# Nanobody mutations on the helix-and-loop face of a MoaD/ThiS family protein

The surface the binder covers is a patchwork. Helices supply S10, K12, D13, I14 and V15, then K31 and D35, then E42, G43, M45, T46 and F47. Loops add G16, P38, D39 and P40, with R88, W89 and N91 further along the chain. Greasy spots therefore sit among charges of both signs.

The target is a MoaD/ThiS family protein from Nitrospirales; such proteins are typically small sulfur carriers with a ubiquitin-like fold. The binder is a nanobody, whose three variable loops are CDR1, CDR2 and CDR3. Every structure and every outcome below is computed by a prediction model, not measured, and real binding may differ.

Target sequence: MVTVLLFGQSLKDIVGASELQFEITEGTTLKSLIDAHPDPLEGLMTFLAKSEVLVTVNRKVAVIDSPIRDGDTIKLTHQTNPIFDGARWHNP

Starting nanobody: EVQLVESGGGLVQAGESLRLSCAASGSISTFGSVGWYRQPPGKQREGVAAIIGKGHKEYAESVKGRFAISKANAKNTVYLQMNSLRPEDTAVYYCKVEYRYRDYWGQGTQVTVSS

Computed backbone of the complex, before any changes:
Amino acid sequence: MVTVLLFGQSLKDIVGASELQFEITEGTTLKSLIDAHPDPLEGLMTFLAKSEVLVTVNRKVAVIDSPIRDGDTIKLTHQTNPIFDGARWHNP
Amino acid sequence: EVQLVESGGGLVQAGESLRLSCAASGSISTFGSVGWYRQPPGKQREGVAAIIGKGHKEYAESVKGRFAISKANAKNTVYLQMNSLRPEDTAVYYCKVEYRYRDYWGQGTQVTVSS
Repeated sequence: MVTVLLFGQSLKDIVGASELQFEITEGTTLKSLIDAHPDPLEGLMTFLAKSEVLVTVNRKVAVIDSPIRDGDTIKLTHQTNPIFDGARWHNP
Repeated sequence: EVQLVESGGGLVQAGESLRLSCAASGSISTFGSVGWYRQPPGKQREGVAAIIGKGHKEYAESVKGRFAISKANAKNTVYLQMNSLRPEDTAVYYCKVEYRYRDYWGQGTQVTVSS
């Protein structure tokens, strides 16, 4: 089981919660965890793809391809951009 | 495959309101994002408004305070309420959804705002 913590109102609005727990298997990454749980996690990839989210696994900076293991705490923190330029969810 | 059909466009006077609708063939509660784009005459398509995930809303700076995006998951429909319309809002408006890393687009609906 892993714990996912969401910091920042945007991420909480995307997911509908501030803390979630998931069962995982060996070889799980943050990306594969999100792909496996589109409700509630699907919208997170939009922000993660734009590098607007600081990802940590057990307080160490990580990326979406980082491995995650049973008992890990994953923290996602949105780094706010105050101006919407019409491209926030687009892949550059 | 997701299919999208826009409706509600038309010709209006500056200062009036329109409400656009986008009916989706899939369950919109599972989409990564739903949103509206527009293409003004002679310009590139630009983002207008989006809902990302369950409820995170974003707007282009030029429409903040005038436009409101919403969705009704039970009706598989996305809405764009457009208030205080200006001639520069004249464009073809497109509904777009992102599902499983793919973008799906509607056919577009014309909005024309006369002064």

Residue numbers simply count along each chain shown, not along an antibody numbering scheme. In the starting model, CDR2 lies over I14 and F47 while CDR3 reaches D35, E42, M45 and T46. This design is the first baseline. A variant replaces it only if it is predicted to be better.

## T to S at position 30, with G to L at position 53

T30 in CDR1 grazes the target's E42, and G53 in CDR2 lightly touches I14 and G43. The first mutation trims a methyl group; the second puts a greasy side chain where there was none.

The pair is predicted to be strongly deleterious, so the baseline stays. The model no longer places the binder with any confidence, which leaves no new contacts to read. A likely reason is bulk from leucine in a tight spot, but the two mutations came together and this variant can't separate them.

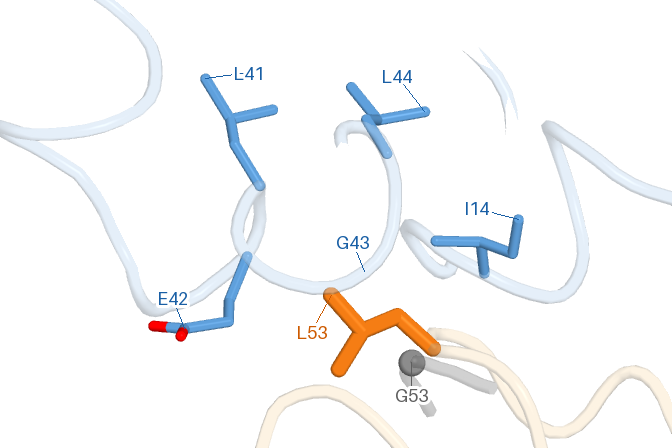
Close-up of G to L at position 53, with the variant laid onto the earlier design's pose, the old side chain in gray, the new one in orange and target residues I14, L41, E42, G43 and L44 in blue. These views use one predicted model apiece and draw its polar contacts as dashes; the discussion ignores those that don't recur across predictions.

## K to Q at position 54

K54 in CDR2 is busy. Its backbone hydrogen-bonds with the backbone of the target's I14, its side chain lies against I14, V15 and P40, and its positive charge pairs with D39. Glutamine is similar in shape but neutral.

This variant is predicted to bind much worse, and the baseline is kept. Again there is no dependable pose to inspect. The loss fits the chemistry: glutamine cannot form a salt bridge with D39.

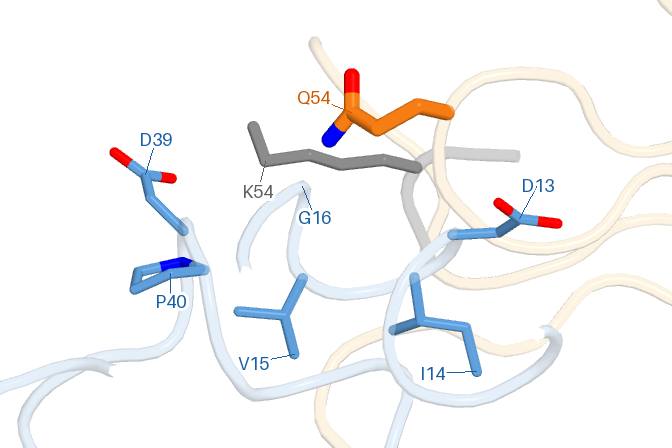
Close-up of K to Q at position 54, with target residues D13, I14, V15, G16, D39 and P40.

## Y to R at position 101

Y101 in CDR3 hydrogen-bonds to the target's D35 and rests on D35 and M45. Arginine swaps the aromatic ring for a long, positively charged chain.

The mutation is predicted to be beneficial, and the variant becomes the new baseline. R101 now forms a salt bridge with D35 and still lies against M45. There is a price elsewhere: K54 loses its packing on I14, and R100 loses its hydrogen bonds to the D35 backbone and to E42. A plausible reading is that pairing opposite charges at D35 outweighs those losses.

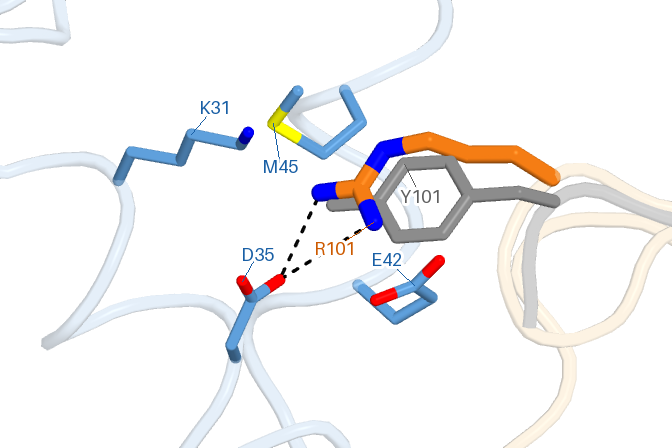
Close-up of Y to R at position 101, with target residues K31, D35, E42 and M45.

## G to Y at position 32

G32 in CDR1 sits close to the target's E42, G43 and T46 but makes only slight contact. Tyrosine would bring a large aromatic ring to that spot.

The prediction is strongly deleterious, so the Y101R design remains the baseline. The model offers no trustworthy pose for the variant. The likely problem is size, since glycine has no side chain and tyrosine has a big one.

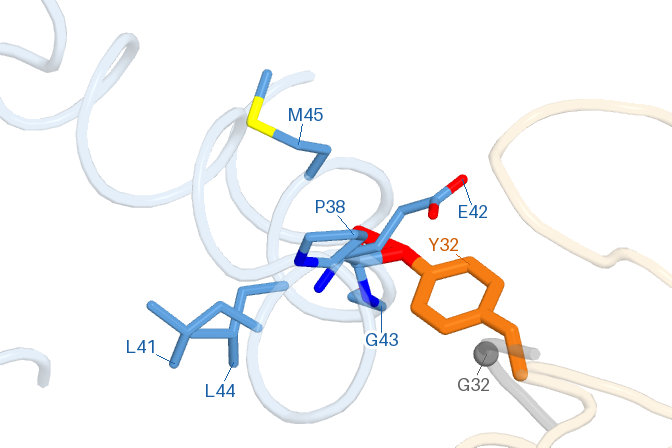
Close-up of G to Y at position 32, with target residues P38, L41, E42, G43, L44 and M45.

## R to V at position 100

In the current baseline R100, in CDR3, only grazes the target's E42. Valine is shorter, greasy and uncharged.

The variant is predicted to bind worse and is not carried forward. Yet V100 does gain a hydrogen bond from its own backbone to E42, and binder residues Y37 and A50 pick up contacts around H90 and W89. Against that, S29 loses its hydrogen bond to D39. The contacts don't settle the matter, though losing a positive charge beside acidic E42 may contribute.

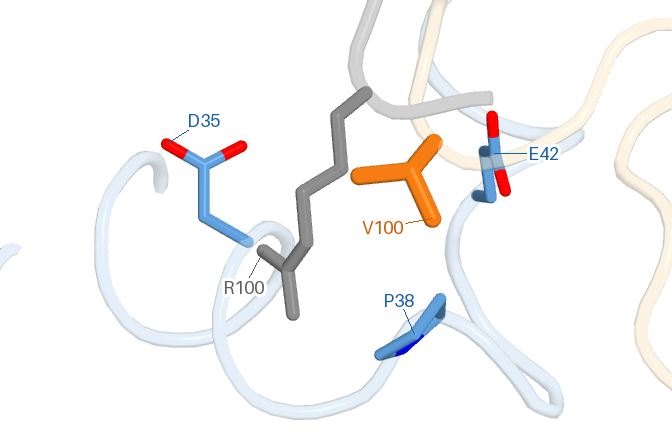
Close-up of R to V at position 100, with target residues D35, P38 and E42.

## E to W at position 58

E58, at the far end of CDR2, barely meets the target's F47 in this baseline. Tryptophan offers a broad aromatic surface in place of a negative charge.

It is predicted to be strongly deleterious, and the baseline holds. No reliable pose emerges. One possible reason is the loss of the negative charge in a neighborhood that includes the target's positive R88.

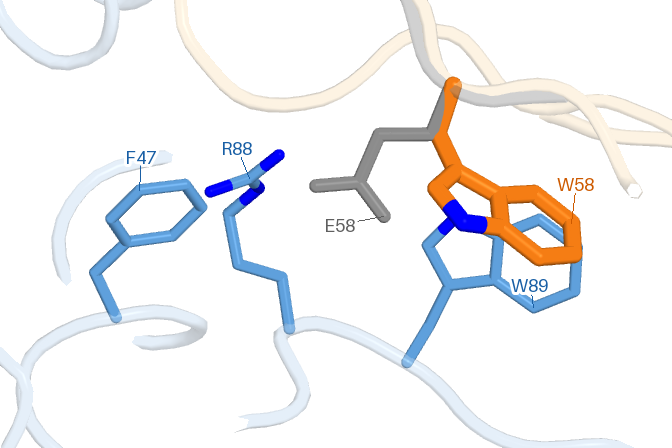
Close-up of E to W at position 58, with the variant laid onto the earlier design's pose and target residues F47, R88 and W89.

## G to R at position 55

G55 in CDR2 touches the target through its backbone alone, in a hydrogen bond with the backbone of D13. Arginine adds a long, positively charged side chain.

This mutation is predicted to be beneficial, and the variant becomes the baseline. The backbone bond survives, while the new side chain packs on D13 and forms a salt bridge with it. Nearby, K54 now packs on G16, and R101 gains a salt bridge with E42. The likely gain is charge pairing with D13, added without giving up the original bond.

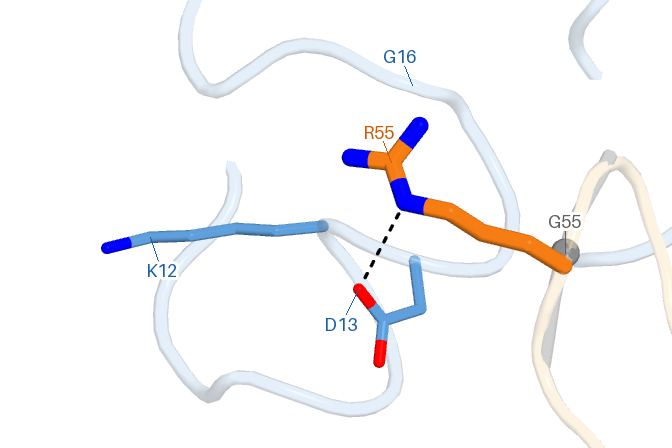
Close-up of G to R at position 55, with target residues K12, D13 and G16.

## H to F at position 56

H56 in CDR2 packs on the target's S10, D13, I14 and F47. Phenylalanine keeps an aromatic ring but drops the polar nitrogens.

The predicted effect is neutral, so the baseline is unchanged. F56 packs on the same four residues, and I52 additionally reaches R88. An aromatic ring of either kind seems to serve here.

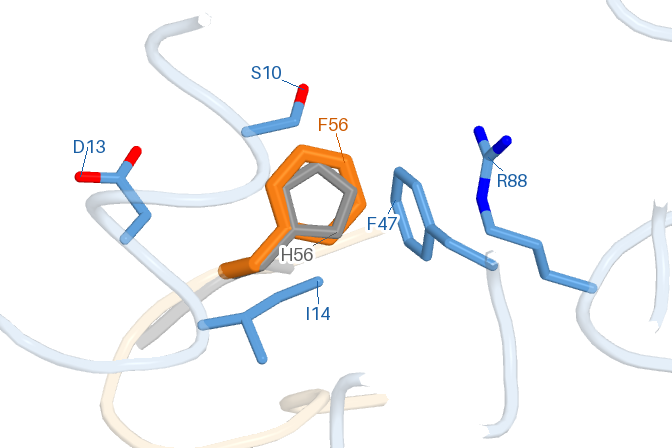
Close-up of H to F at position 56, with target residues S10, D13, I14, F47 and R88.

## I to Y at position 52

I52 in CDR2 lies against the target's I14, G43, T46 and F47. Tyrosine is larger and aromatic, with a polar tip.

This too is predicted to be neutral, and the baseline carries on. Y52 keeps I14, T46 and F47 but gives up G43. Both side chains can offer greasy surface to I14 and F47, which may be why the swap matters so little.

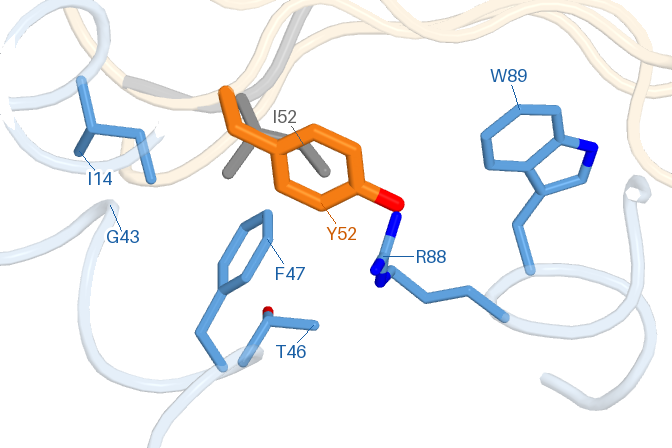
Close-up of I to Y at position 52, with target residues I14, G43, T46, F47, R88 and W89.

## H to Y at position 56

Back at H56, still packed on S10, D13, I14 and F47, tyrosine offers a ring that also carries a hydroxyl.

The model sees no real difference in binding, and the baseline stands. Y56 holds all four contacts, while K54 loses its touch on G16. As with phenylalanine, the ring appears to be what counts.

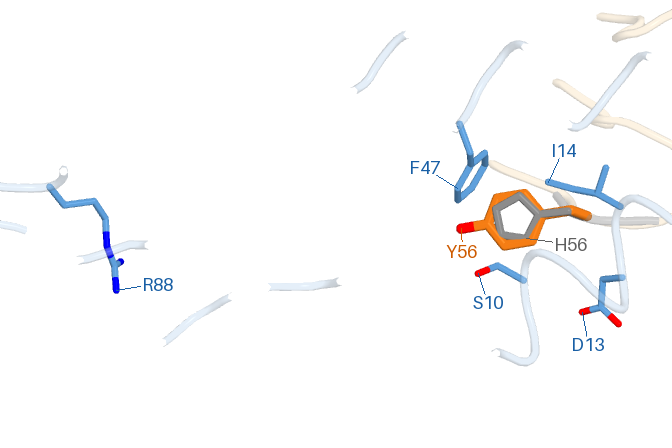
Close-up of H to Y at position 56, with target residues S10, D13, I14, F47 and R88.

## G to S at position 32

G32 now lightly touches only E42 and G43 of the target. Serine is about the smallest polar side chain available.

Even so, the variant is predicted to bind worse, and it is dropped. S32 does pack on E42, so the added contact doesn't translate into a better prediction. The site may simply have little tolerance for any side chain.

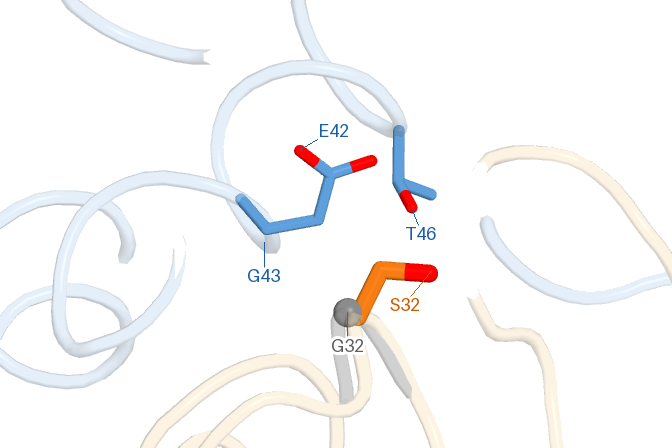
Close-up of G to S at position 32, with target residues E42, G43 and T46.

## K to L at position 96

K96, at the start of CDR3, has no steady contact with the target. Leucine exchanges its charge for a greasy side chain.

The mutation is predicted to be strongly deleterious, leaving the baseline in place. Oddly, L96 gains packing on W89. R101 also ends up near K31, a like charge, but the contacts do not explain so large a drop.

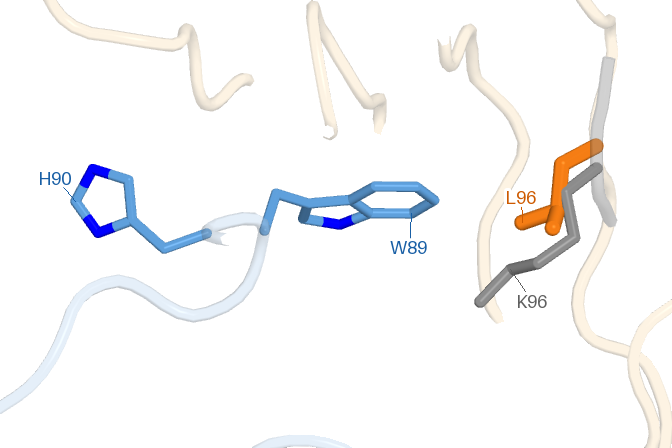
Close-up of K to L at position 96, with target residues W89 and H90.

## G to R at position 53

G53 still brushes I14 and G43 of the target. Here arginine arrives alone, long and charged.

The variant is predicted to bind much worse, and the baseline remains. Its pose cannot be trusted. Bulk is the likely obstacle, in keeping with the earlier pair that included leucine at this position.

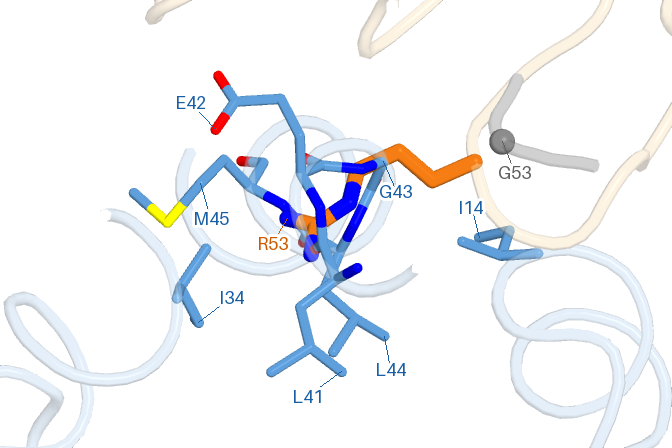
Close-up of G to R at position 53, with the variant laid onto the earlier design's pose and target residues I14, I34, L41, E42, G43, L44 and M45.

## S to I at position 29

S29 in CDR1 hydrogen-bonds to the target's D39. Isoleucine is greasy and bulkier.

It is predicted to be deleterious, and the baseline is retained. I29 has no steady contact with the target. F31 moves onto D39, but T30 loses P38, K54 loses G16, and R101 loses its salt bridge with E42 while nearing K31. The simplest reason is that isoleucine's side chain cannot hydrogen-bond to D39.

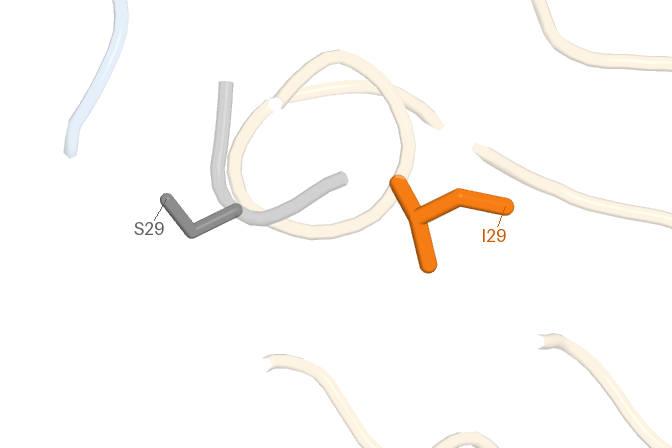
Close-up of S to I at position 29, with the old binder laid onto the new pose and no target residue close enough to be drawn.

## H to F at position 56, with Y to R at position 99

H56 has its familiar four contacts, while Y99 in CDR3 has no steady contact with the target. The first mutation has already been seen alone on this same baseline; the second adds a positive charge.

Together they are predicted to be beneficial, and this variant becomes the baseline. F56 keeps S10, D13, I14 and F47. R99 still touches nothing steadily, and R101 now sits near like-charged K31. Since the phenylalanine was neutral alone, the gain seems to need R99, by itself or in combination, but the contacts don't show how.

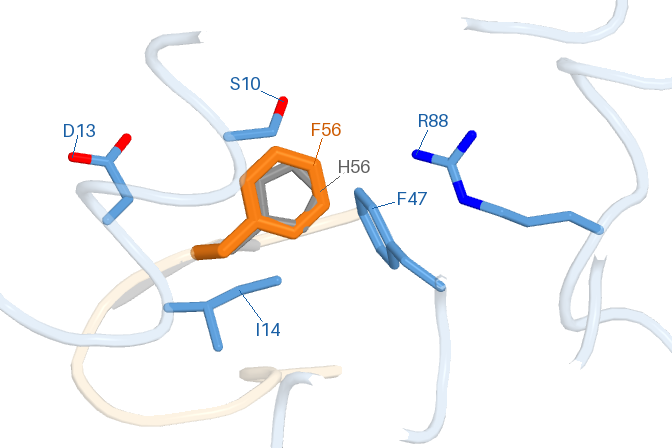
Close-up of H to F at position 56, with target residues S10, D13, I14, F47 and R88.

## E to L at position 58

E58 is better engaged in this baseline: it packs on the target's R88 and W89, forms a salt bridge with R88 and hydrogen-bonds to W89. Leucine can offer only greasy contact.

The variant is predicted to bind worse, so the baseline stays. L58 packs on F84 and W89, I52 also reaches F84, and F56 reaches P82. The new greasy contacts apparently don't make up for the lost charge pairing with R88.

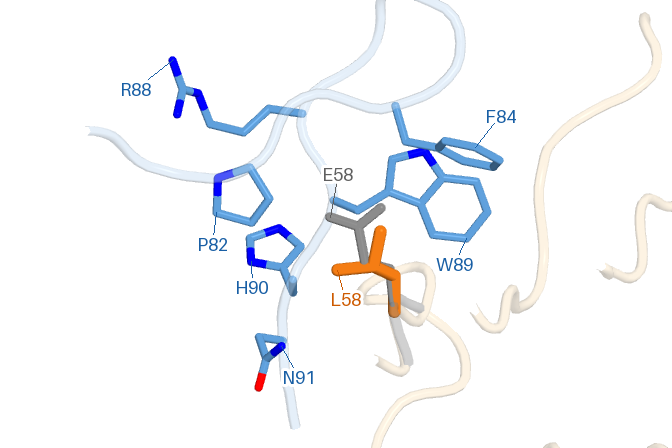
Close-up of E to L at position 58, with target residues P82, F84, R88, W89, H90 and N91.

## R to K at position 55, with Y to R at position 59

R55 packs on D13 of the target, pairs with its charge and shares a backbone hydrogen bond with it. Y59, just past E58, barely touches W89. Lysine keeps the positive charge at 55, and arginine introduces one at 59.

The pair is predicted to be deleterious, and the baseline is kept. K55 retains the backbone bond and the packing but not the salt bridge, while R59 only skims W89 and H90. The missing salt bridge is a reasonable suspect, though the two mutations can't be separated.

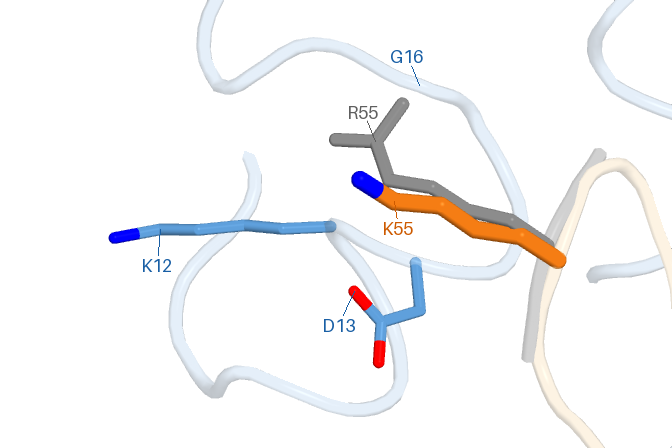
Close-up of R to K at position 55, with target residues K12, D13 and G16.

## The resulting design

The best design overall is the baseline carrying R55, F56, R99 and R101. It is predicted to bind much better than the starting nanobody, with moderate confidence in the modelled interface.

Final nanobody: EVQLVESGGGLVQAGESLRLSCAASGSISTFGSVGWYRQPPGKQREGVAAIIGKRFKEYAESVKGRFAISKANAKNTVYLQMNSLRPEDTAVYYCKVERRRRDYWGQGTQVTVSS

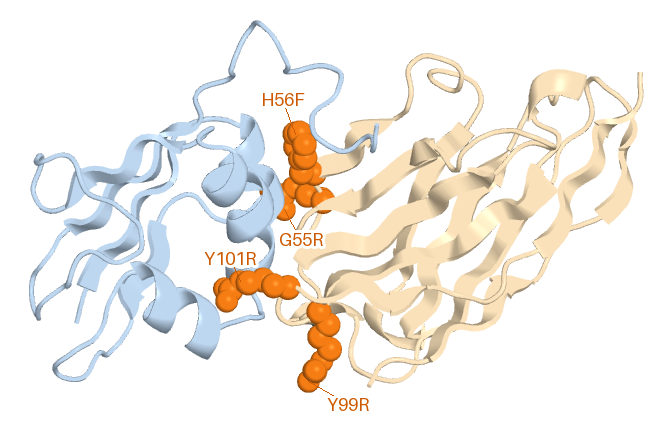
The whole final complex, with the target in pale blue, the binder in pale orange and the side chains that differ from the start as orange spheres.

## What this target wants from a binder

The predictions favor positive charge set against the target's acids. That means lysine at 54 for D39, and arginine at 101 for D35. Arginine at 55 suits D13, and lysine there looks weaker, though it was tried only alongside a change at 59. The reverse holds at 58, where glutamate faces R88 and both greasy replacements are predicted to be worse.

Between the charges, 52 and 56 cover I14 and F47. Isoleucine or tyrosine serves at 52, and histidine, phenylalanine or tyrosine at 56, with little to choose between them. Serine at 29 earns its place through D39.

Glycine is favored at 32, where even serine costs something, and at 53, where arginine fails alone and leucine fails alongside a change at 30. Lysine at 96 and arginine at 100 are also best left alone, for reasons the contacts don't make clear. Arginine at 99 came in with a predicted gain that is equally unexplained.

The main thing to avoid is trading a charge or hydrogen bond for greasy surface: the changes at 29, 58 and 96 all gain some packing somewhere, and all are predicted to bind worse.